# A minibinder against a DUF806 family protein from Lactobacillaceae

Target sequence: MENIKAVKEVLDNMDVLKQIEKRIFLYSIPDEVKPDSNITDILLEESESQPANYGDSEFKDYSESIDVSIFYAIKLPMKMTKLEILLQQCLMVNGFYIQKSNAHYFDPDTKQAIKTLTITRTQDLEQLL

Starting minibinder, 87 residues: MESEEEERRRRFQEYLEELKRKGKEAPKSSLEEAIEIVKYLRDVFRSIPLRQERFIFRKIFRRAFGKEGFKYEDPELRRLIEEILSQ

Computed backbone of the complex, before any changes:
């Protein structure tokens, strides 16, 4: 299973995310989707893929990174820090280590907070081929 | 220390504030001035090193300059806008 779809599956089943109104997008957010003050939008994008675990002029593993962008609802019913801690812990339990977790940005118009992180999982080539 | 990453974040946040200001300015400007504004924003966009930051910039840029907000029918301006939006 592709890492991006695996991440979406983890998010779909994540208890903390079931407590909020959300939309999860793969690859892009369509132009027709407008911000809503009650809905948190989560974007998953493929980041970098590279060979891993080299030996004897070959590699045995493949590392795939996923960029996660969270566009928080203005009316989020919990603290962003709580959501982020539980989200990142759940991702790690499911085999996605946190490569990078940025401080928040803010939309200058709507004041919407934006969280970005990059997660990665290394898989055995036999499982991918 | 995290000071380098914090500086990158602060700089990017400043770019978003500038994008807001230019997005308010362009509709009030002449076509020639709007073209110069978008050229400037293209240069800012090109200076952004992180893919996720570029996506955020494009998302906010689209709100001000995208098809629904696109005020001018000039081919050069449309091409410049699409250069940013298609990245």
């Amino acid at each position: 299973m592709e890492n991006i779809k695996a991440v979406k599956e983890v998010l779909d089943n994540m208890d903390v995310l079931k407590q909020i109104e959300k939309r999860i997008f793969l690859y892009s957010i369509p132009d027709e989707v407008k911000p809503d003050s009650n809905i948190t939008d989560i974007l998953l994008e493929e980041s970098e893929s590279q060979p891993a675990n080299y030996g004897d002029s070959e590699f045995k593993d493949y590392s795939e990174s996923i960029d996660v962008s969270i566009f928080y609802a203005i009316k989020l019913p919990m603290k962003m820090t709580k959501l982020e801690i539980l989200l990142q812990q759940c991702l790690m339990v499911n085999g996605f280590y946190i490569q990078k977790s940025n401080a928040h940005y803010f939309d200058p118009d709507t004041k919407q907070a934006i969280k970005t992180l990059t997660i990665t999982r290394t898989q055995d080539l036999e499982q991918l081929l | 220390m995290e000071s380098e990453e914090e500086e990158r974040r602060r700089r990017f946040q400043e770019y978003l504030e500038e994008l807001k200001r230019k997005g308010k300015e362009a509709p009030k400007s002449s076509l020639e001035e709007a073209i110069e504004i978008v050229k400037y924003l293209r240069d800012v966009f090109r200076s952004i090193p992180l893919r996720q930051e570029r996506f955020i910039f494009r998302k906010i840029f689209r709100r001000a300059f995208g098809k629904e907000g696109f005020k001018y029918e000039d081919p050069e301006l449309r091409r410049l806008i699409e250069e940013i939006l298609s990245q």

The site on this DUF806 protein was a stretch of strands and their adjoining loops. It presented the target's aromatic F71 and Y105, its aliphatic I29, L43 and I114, and an acidic segment running from D107 through P108 to D109. The binder met this surface with helices 1 and 3.

All structures and outcomes here were computed rather than measured, with each effect judged by comparing predicted interfaces. Each candidate was made from the parent sequence, meaning the best design at that point.

## The helices along the target's strands and acidic segment

When Q13R and R51P were introduced into the starting sequence, predicted binding was greatly weakened. Binder Q13 and R51 had hydrogen-bonded to the target backbone at F106 and E46, respectively. The candidate could not be placed reliably on the target. Proline cannot donate a hydrogen bond and may have altered the start of helix 3, but either substitution could have been responsible.

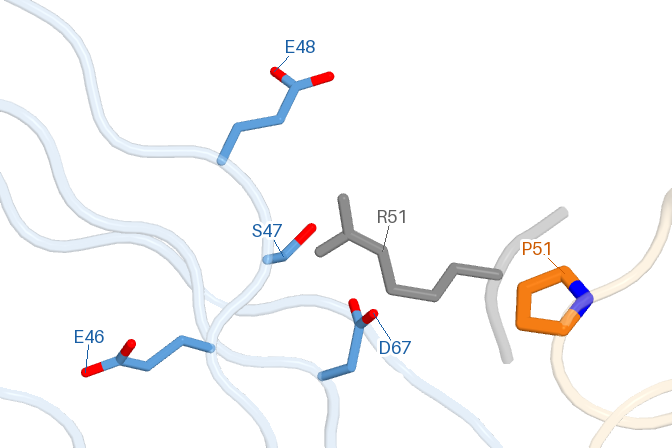
R51P beside target E46 and D67, with the old side chain in gray, the new one in orange and target residues in blue. Only one of the repeated predictions is pictured each time, with dashes for its possible hydrogen bonds; the text counts only contacts that most of the models share.

Taken on its own, R63F appeared to disfavor binding strongly in the model, leaving no dependable pose. Binder R63 had formed salt bridges with target D107 and D109, and a phenyl ring is presumably a poor partner for those carboxylates.

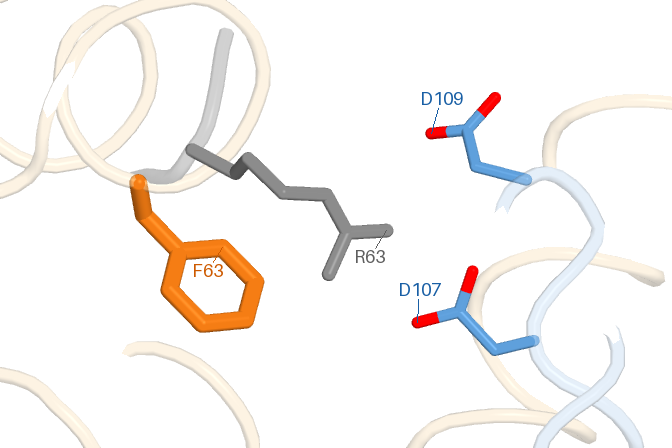
R63F overlaid on the parent pose, near target D107 and D109.

The Q13T and I60K variant's predicted grip was far looser than before, and its placement was uncertain. Threonine may have been too short to reach target F106 as binder Q13 had. Binder I60 had rested against target D107, and offering that aspartate a lysine did not rescue the pair.

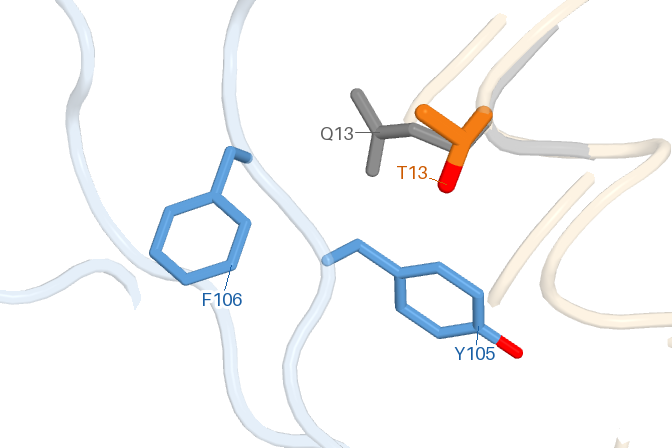
Q13T overlaid on the parent pose, near target Y105 and F106.

The combined R9L and E17N change hurt predicted binding badly, and no convincing complex emerged. Binder R9 had lain against target A103 and Y105 while hydrogen-bonding to the backbone of H104, which a leucine side chain cannot do. Binder E17 had only grazed target P108, so I suspected position 9, although the two were not separated.

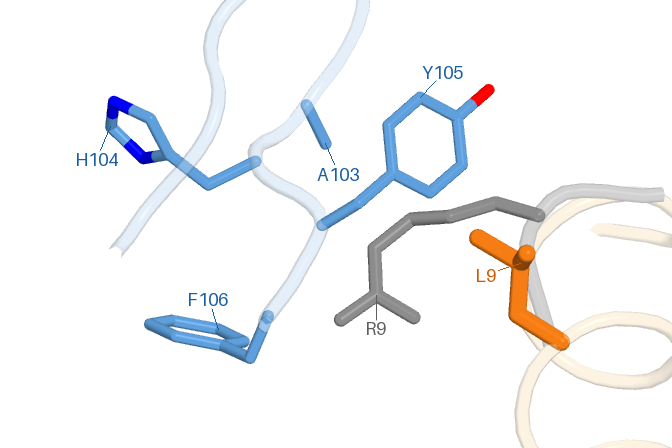
R9L overlaid on the parent pose, near target A103, H104 and Y105.

R51N and Q52A, at the start of helix 3, disfavored modelled binding. Binder Q52 had fitted against target D67 and T116 and hydrogen-bonded to the backbone of V68 and L117, whereas alanine kept only the T116 contact. Binder N51 lost the bond to target E46 and merely brushed D67. The salt bridge from binder E5 to target K100 also went. Both shorter side chains seemed to fall short of the strand backbones.

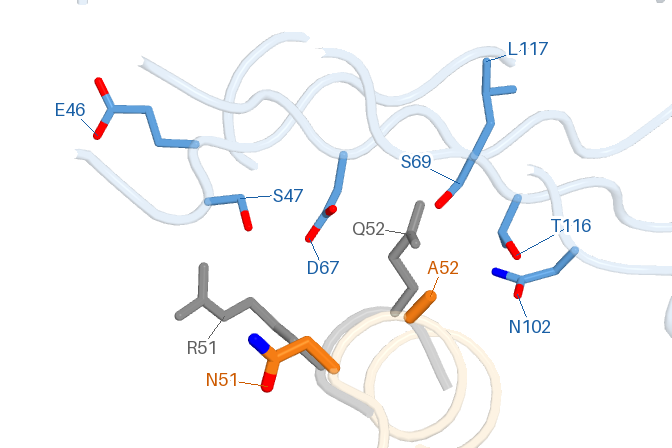
R51N and Q52A among target E46, D67, T116 and L117.

With L16I and R51P, the binder was predicted to grip much worse and had no settled position. Binder L16 had leaned on target P108, and a β-branched replacement may have fitted that surface or the helix less well. Proline at 51 was again part of a severe loss, again with a companion that could share the blame.

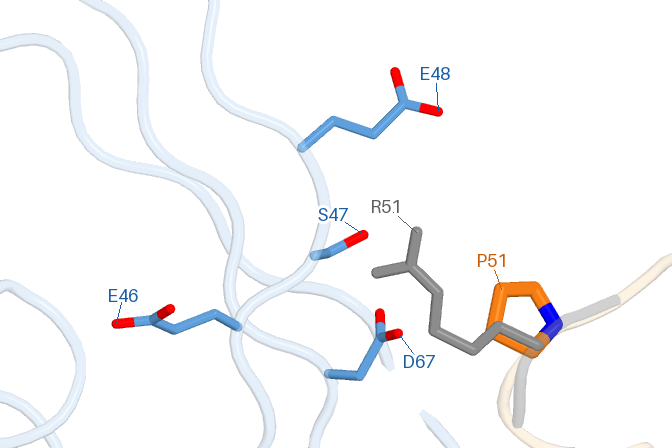
R51P overlaid on the parent pose, near target E46, S47 and D67.

When Q52Y was introduced, computed binding weakened. The tyrosine hydrogen-bonded to target N102 and lay against N102, Y105 and T116, but gave up glutamine's backbone bonds. Binder E5, F55 and I56 also lost their respective contacts with target K100, I29 and F71. Read alongside the alanine candidate, this suggested that neither a smaller nor a bulkier residue easily replaced the amide.

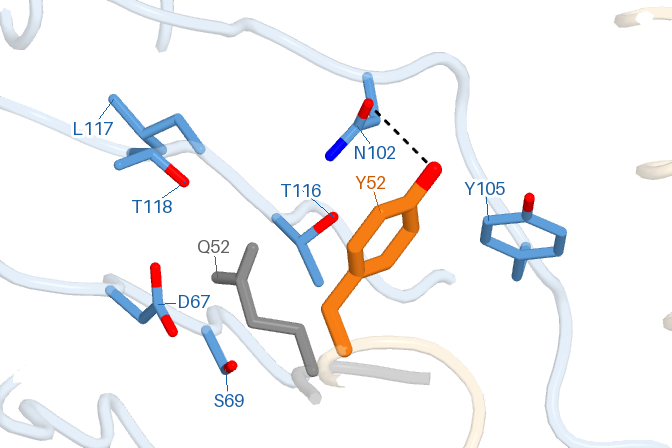
Q52Y among target D67, N102, Y105 and T116.

Taken together, E5S and E68R appeared to disfavor binding heavily, with no trustworthy pose predicted. Serine could not reproduce the salt bridge from binder E5 to target K100. Binder E68 sat in a loop without a steady target contact, so the contacts could not explain any contribution from its charge reversal.

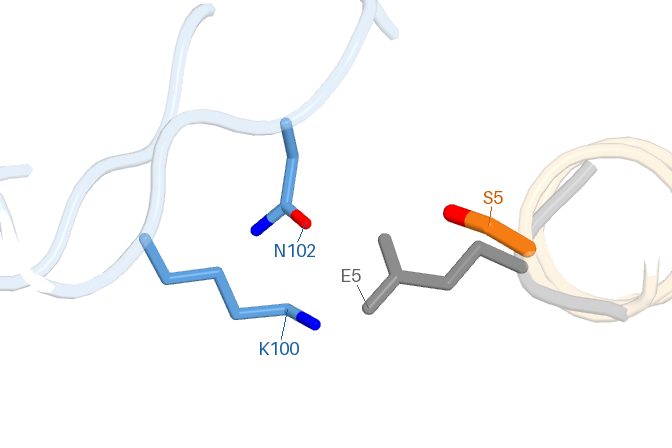
E5S overlaid on the parent pose, near target K100 and N102.

## Helix 3 and the patch around target F71

The F55N and E68P variant's modelled hold was looser than before. Binder F55 had covered target I29, L43 and F71. The candidate bound in a different pose, with asparagine touching F71 and hydrogen-bonding to target S69 and Y105. These polar bonds probably did not repay the lost hydrophobic burial, although the loop proline, still without a steady contact, could also have mattered.

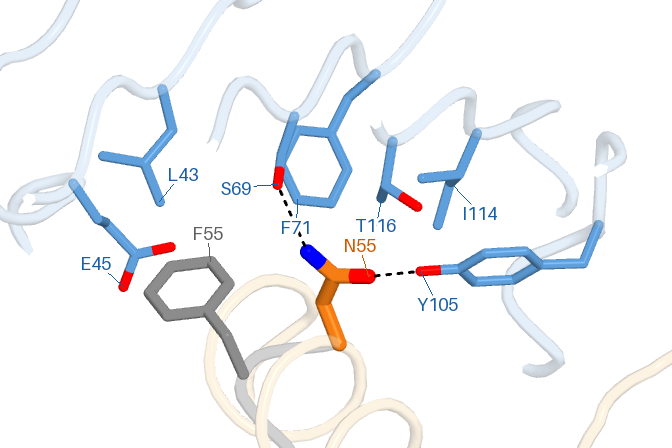
F55N among target L43, S69, F71 and Y105.

The K59V change hurt predicted binding severely. Valine still touched target F71, as the lysine had, but the binder shifted. Its R58 gained a salt bridge with target E45 and its R63 met target P35, while binder E5 lost its bridge to target K100 and binder R8 its hydrogen bond to target Y105. A short, branched residue here apparently disturbed the seating as far away as helix 1.

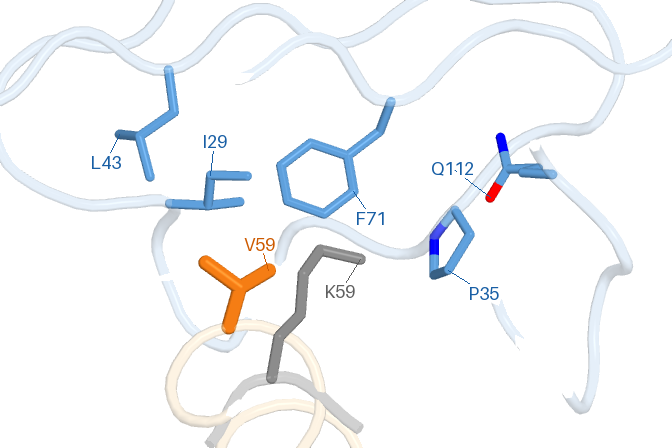
K59V near target I29, P35 and F71.

## Both helices around target Y105 and P108

L16I in helix 1 and E68N in the loop strongly disfavored computed binding, and the complex was poorly defined. Of the original residues, only binder L16 had a steady partner, target P108. Both candidates carrying I16 had now fared badly, which cast suspicion on isoleucine without isolating it.

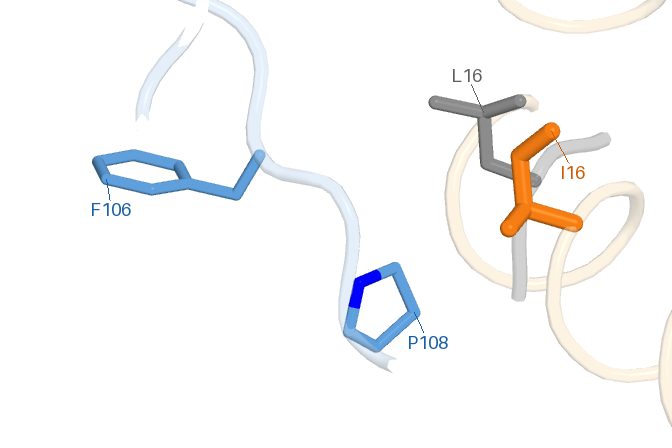
L16I beside target F106 and P108.

With I60F, the binder was predicted to grip the target better. Isoleucine had contacted only target D107, whereas the ring reached from helix 3 to D107, P108 and I114. Binder E17 also settled against target P108. The larger side chain probably filled spare room between strand and loop, and this candidate became the parent sequence.

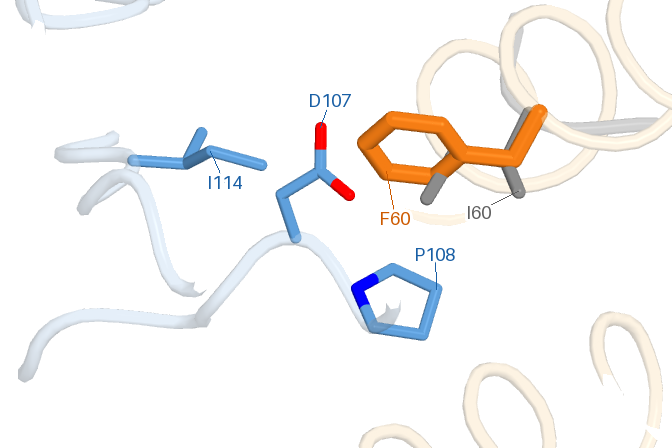
I60F beside target D107, P108 and I114.

When R9M and F60H were introduced into the new parent, predicted binding fell sharply and no reliable pose remained. Methionine removed the charge from a side chain lying along target A103 and Y105. Histidine offered a smaller, more polar ring where binder F60 had met target P108 and I114. Either could have been costly.

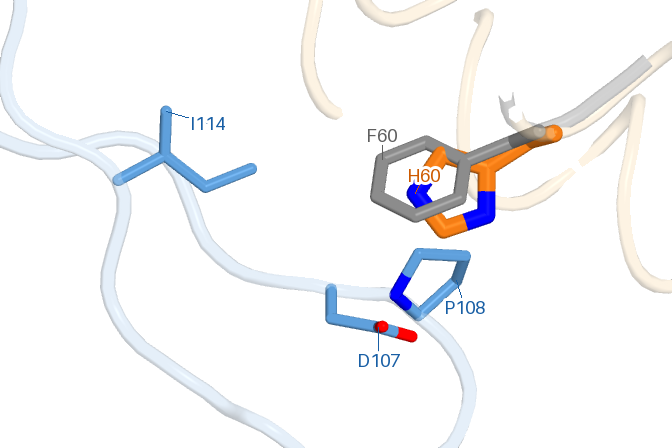
F60H overlaid on the parent pose, near target D107, P108 and I114.

As a pair, L16M and E53V appeared very unfavorable in the prediction, which left the binder's position unresolved. Binder E53 had both lain against target Y105 and hydrogen-bonded to it, and valine could not supply that bond. Methionine meanwhile put a more flexible chain at the position facing target P108, and its share of the loss was unknown.

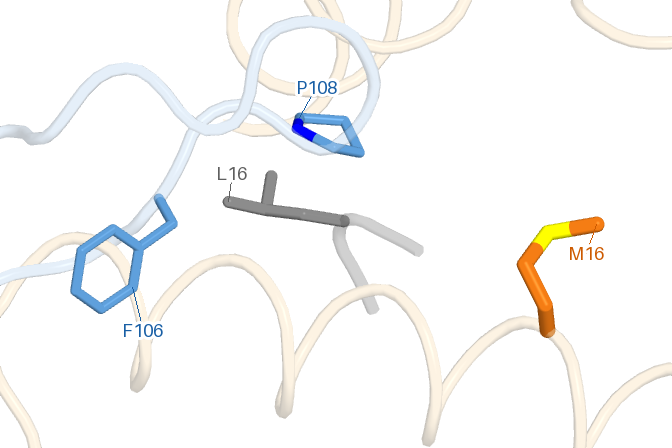
L16M overlaid on the parent pose, near target F106 and P108.

The F12Y and R51Y variant's computed grip was much looser, again without a credible pose. Binder F12 had rested on target Y105, where an added hydroxyl may have been hard to accommodate. In this parent, binder R51 formed a salt bridge with target E45 as well as its backbone bond to E46, and tyrosine lacked the charge for that bridge.

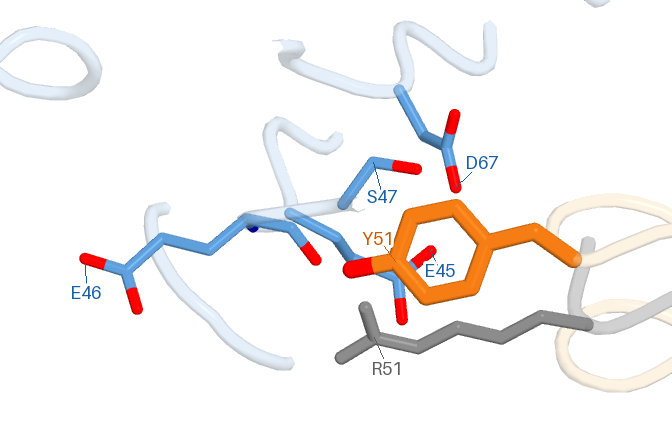
R51Y overlaid on the parent pose, near target E45 and E46.

The R9Q and K20Y change in helix 1 helped predicted binding, and both substitutions were carried forward. Binder Q9 kept the contact with target Y105, added N102 and hydrogen-bonded to the backbone of A103. Binder Y20 lay on target P108 and D109, giving up lysine's backbone bond to the former and salt bridge to the latter. Binder R63 also lost its bridge to target D109, and binder Q13 its packing against target F106. A closer fit may have outweighed these losses, but neither substitution could be credited alone.

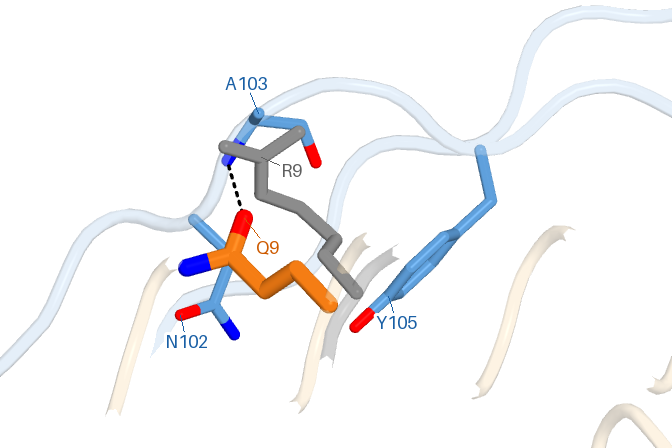
R9Q beside target N102, A103 and Y105.

Q9N and R62K, one in each contacting helix, disfavored modelled binding. Binder N9 bonded to the target backbone at A103 and H104 and still touched Y105, but no longer N102. Binder K62 kept arginine's salt bridge with target D31 without its packing. Shorter chains may have fitted less snugly, yet contacts appeared elsewhere, including a hydrogen bond from binder R8 to target N102, so the contacts gave no clear explanation.

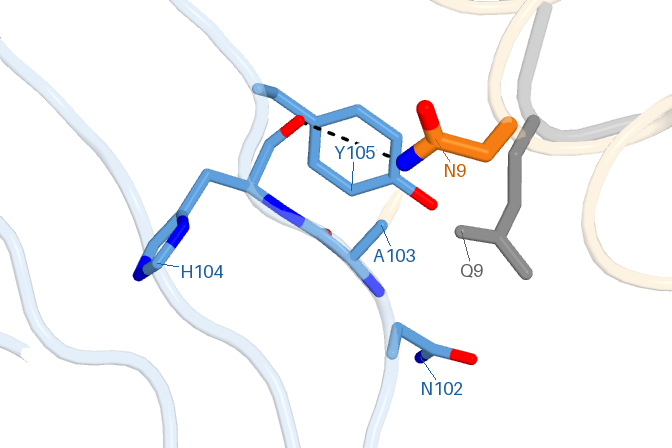
Q9N beside target N102, A103, H104 and Y105.

## Helix 3 and its preceding loop

With L50S and R51K, the binder was expected to grip better, and this candidate became the parent sequence. Binder L50, in the loop, had only skimmed target K100, and serine made no steady contact. Binder K51 preserved the backbone bond to target E46, while binder Y20 gained a hydrogen bond to target D109. Replacing a little-used hydrophobic side chain may have helped, but the local contacts did not account for the gain.

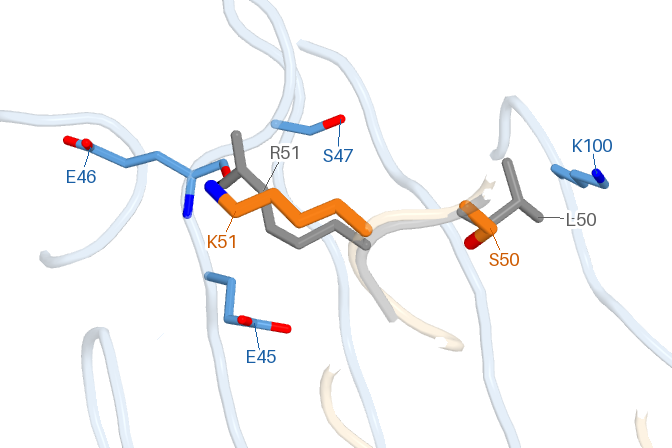
L50S and R51K near target E45, E46 and K100.

When K59R was introduced, predicted binding was left essentially unchanged, and the parent kept its lysine. Arginine preserved the contact with target F71 and added a salt bridge to target D41, but also approached the positive charge of target R23. The attraction and repulsion may have cancelled.

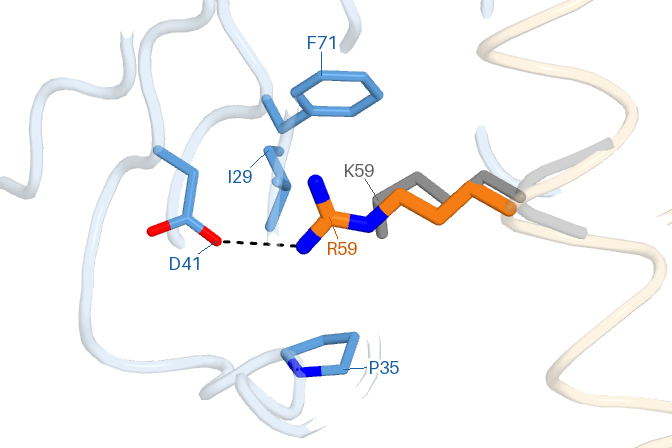
K59R near target D41 and F71.

## The whole interface

The best design carried R9Q, K20Y, L50S, R51K and I60F. It was predicted to bind far better than the starting sequence, with a confidently modelled interface.

Final sequence: MESEEEERQRRFQEYLEELYRKGKEAPKSSLEEAIEIVKYLRDVFRSIPSKQERFIFRKFFRRAFGKEGFKYEDPELRRLIEEILSQ

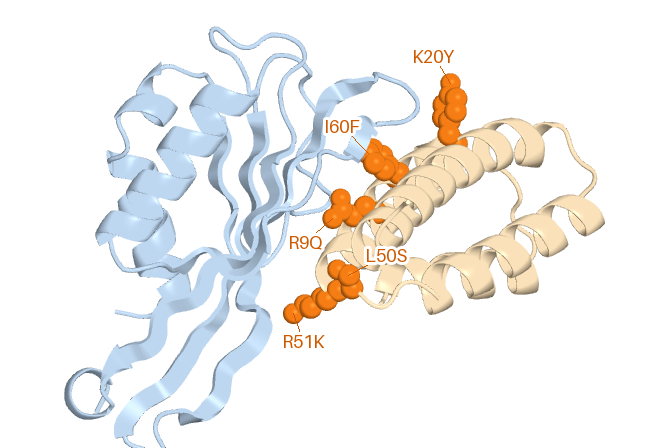
The final complex, with the target in pale blue, the binder in pale orange and side chains that differ from the start as orange spheres.

On helix 3, the predictions favored a hydrophobic center: binder F55 over target I29, L43 and F71, binder I56 against target F71 and I114, and binder F60 across target D107, P108 and I114. Phenylalanine at 60 was the only gain traced to a single substitution. Around that center they favored long polar side chains: lysine or arginine at 51 for the backbone of target E46, glutamine at 52 for the backbone of target V68 and L117, and glutamate at 53 for target Y105. Lysine or arginine served at 59, and arginines at 62 and 63 paired with target D31 and D107.

On helix 1, the favored design placed E5 opposite target K100, Q9 and F12 on target Y105, and Q13 at the backbone of target F106. Binder L16, E17 and Y20 gathered around target P108. These preferences were less certain, because every substitution in this helix came with another.

The clearest things to avoid were phenylalanine in place of the charge at binder position 63, valine at 59 and tyrosine at 52. Paired substitutions also argued, more tentatively, against proline at 51, isoleucine at 16, aliphatic residues at 9 and polar residues at 55 or 60. An added hydrogen bond or salt bridge did not reliably help, and the predictions favored designs that extended the packing while keeping their bonds to the target's backbone.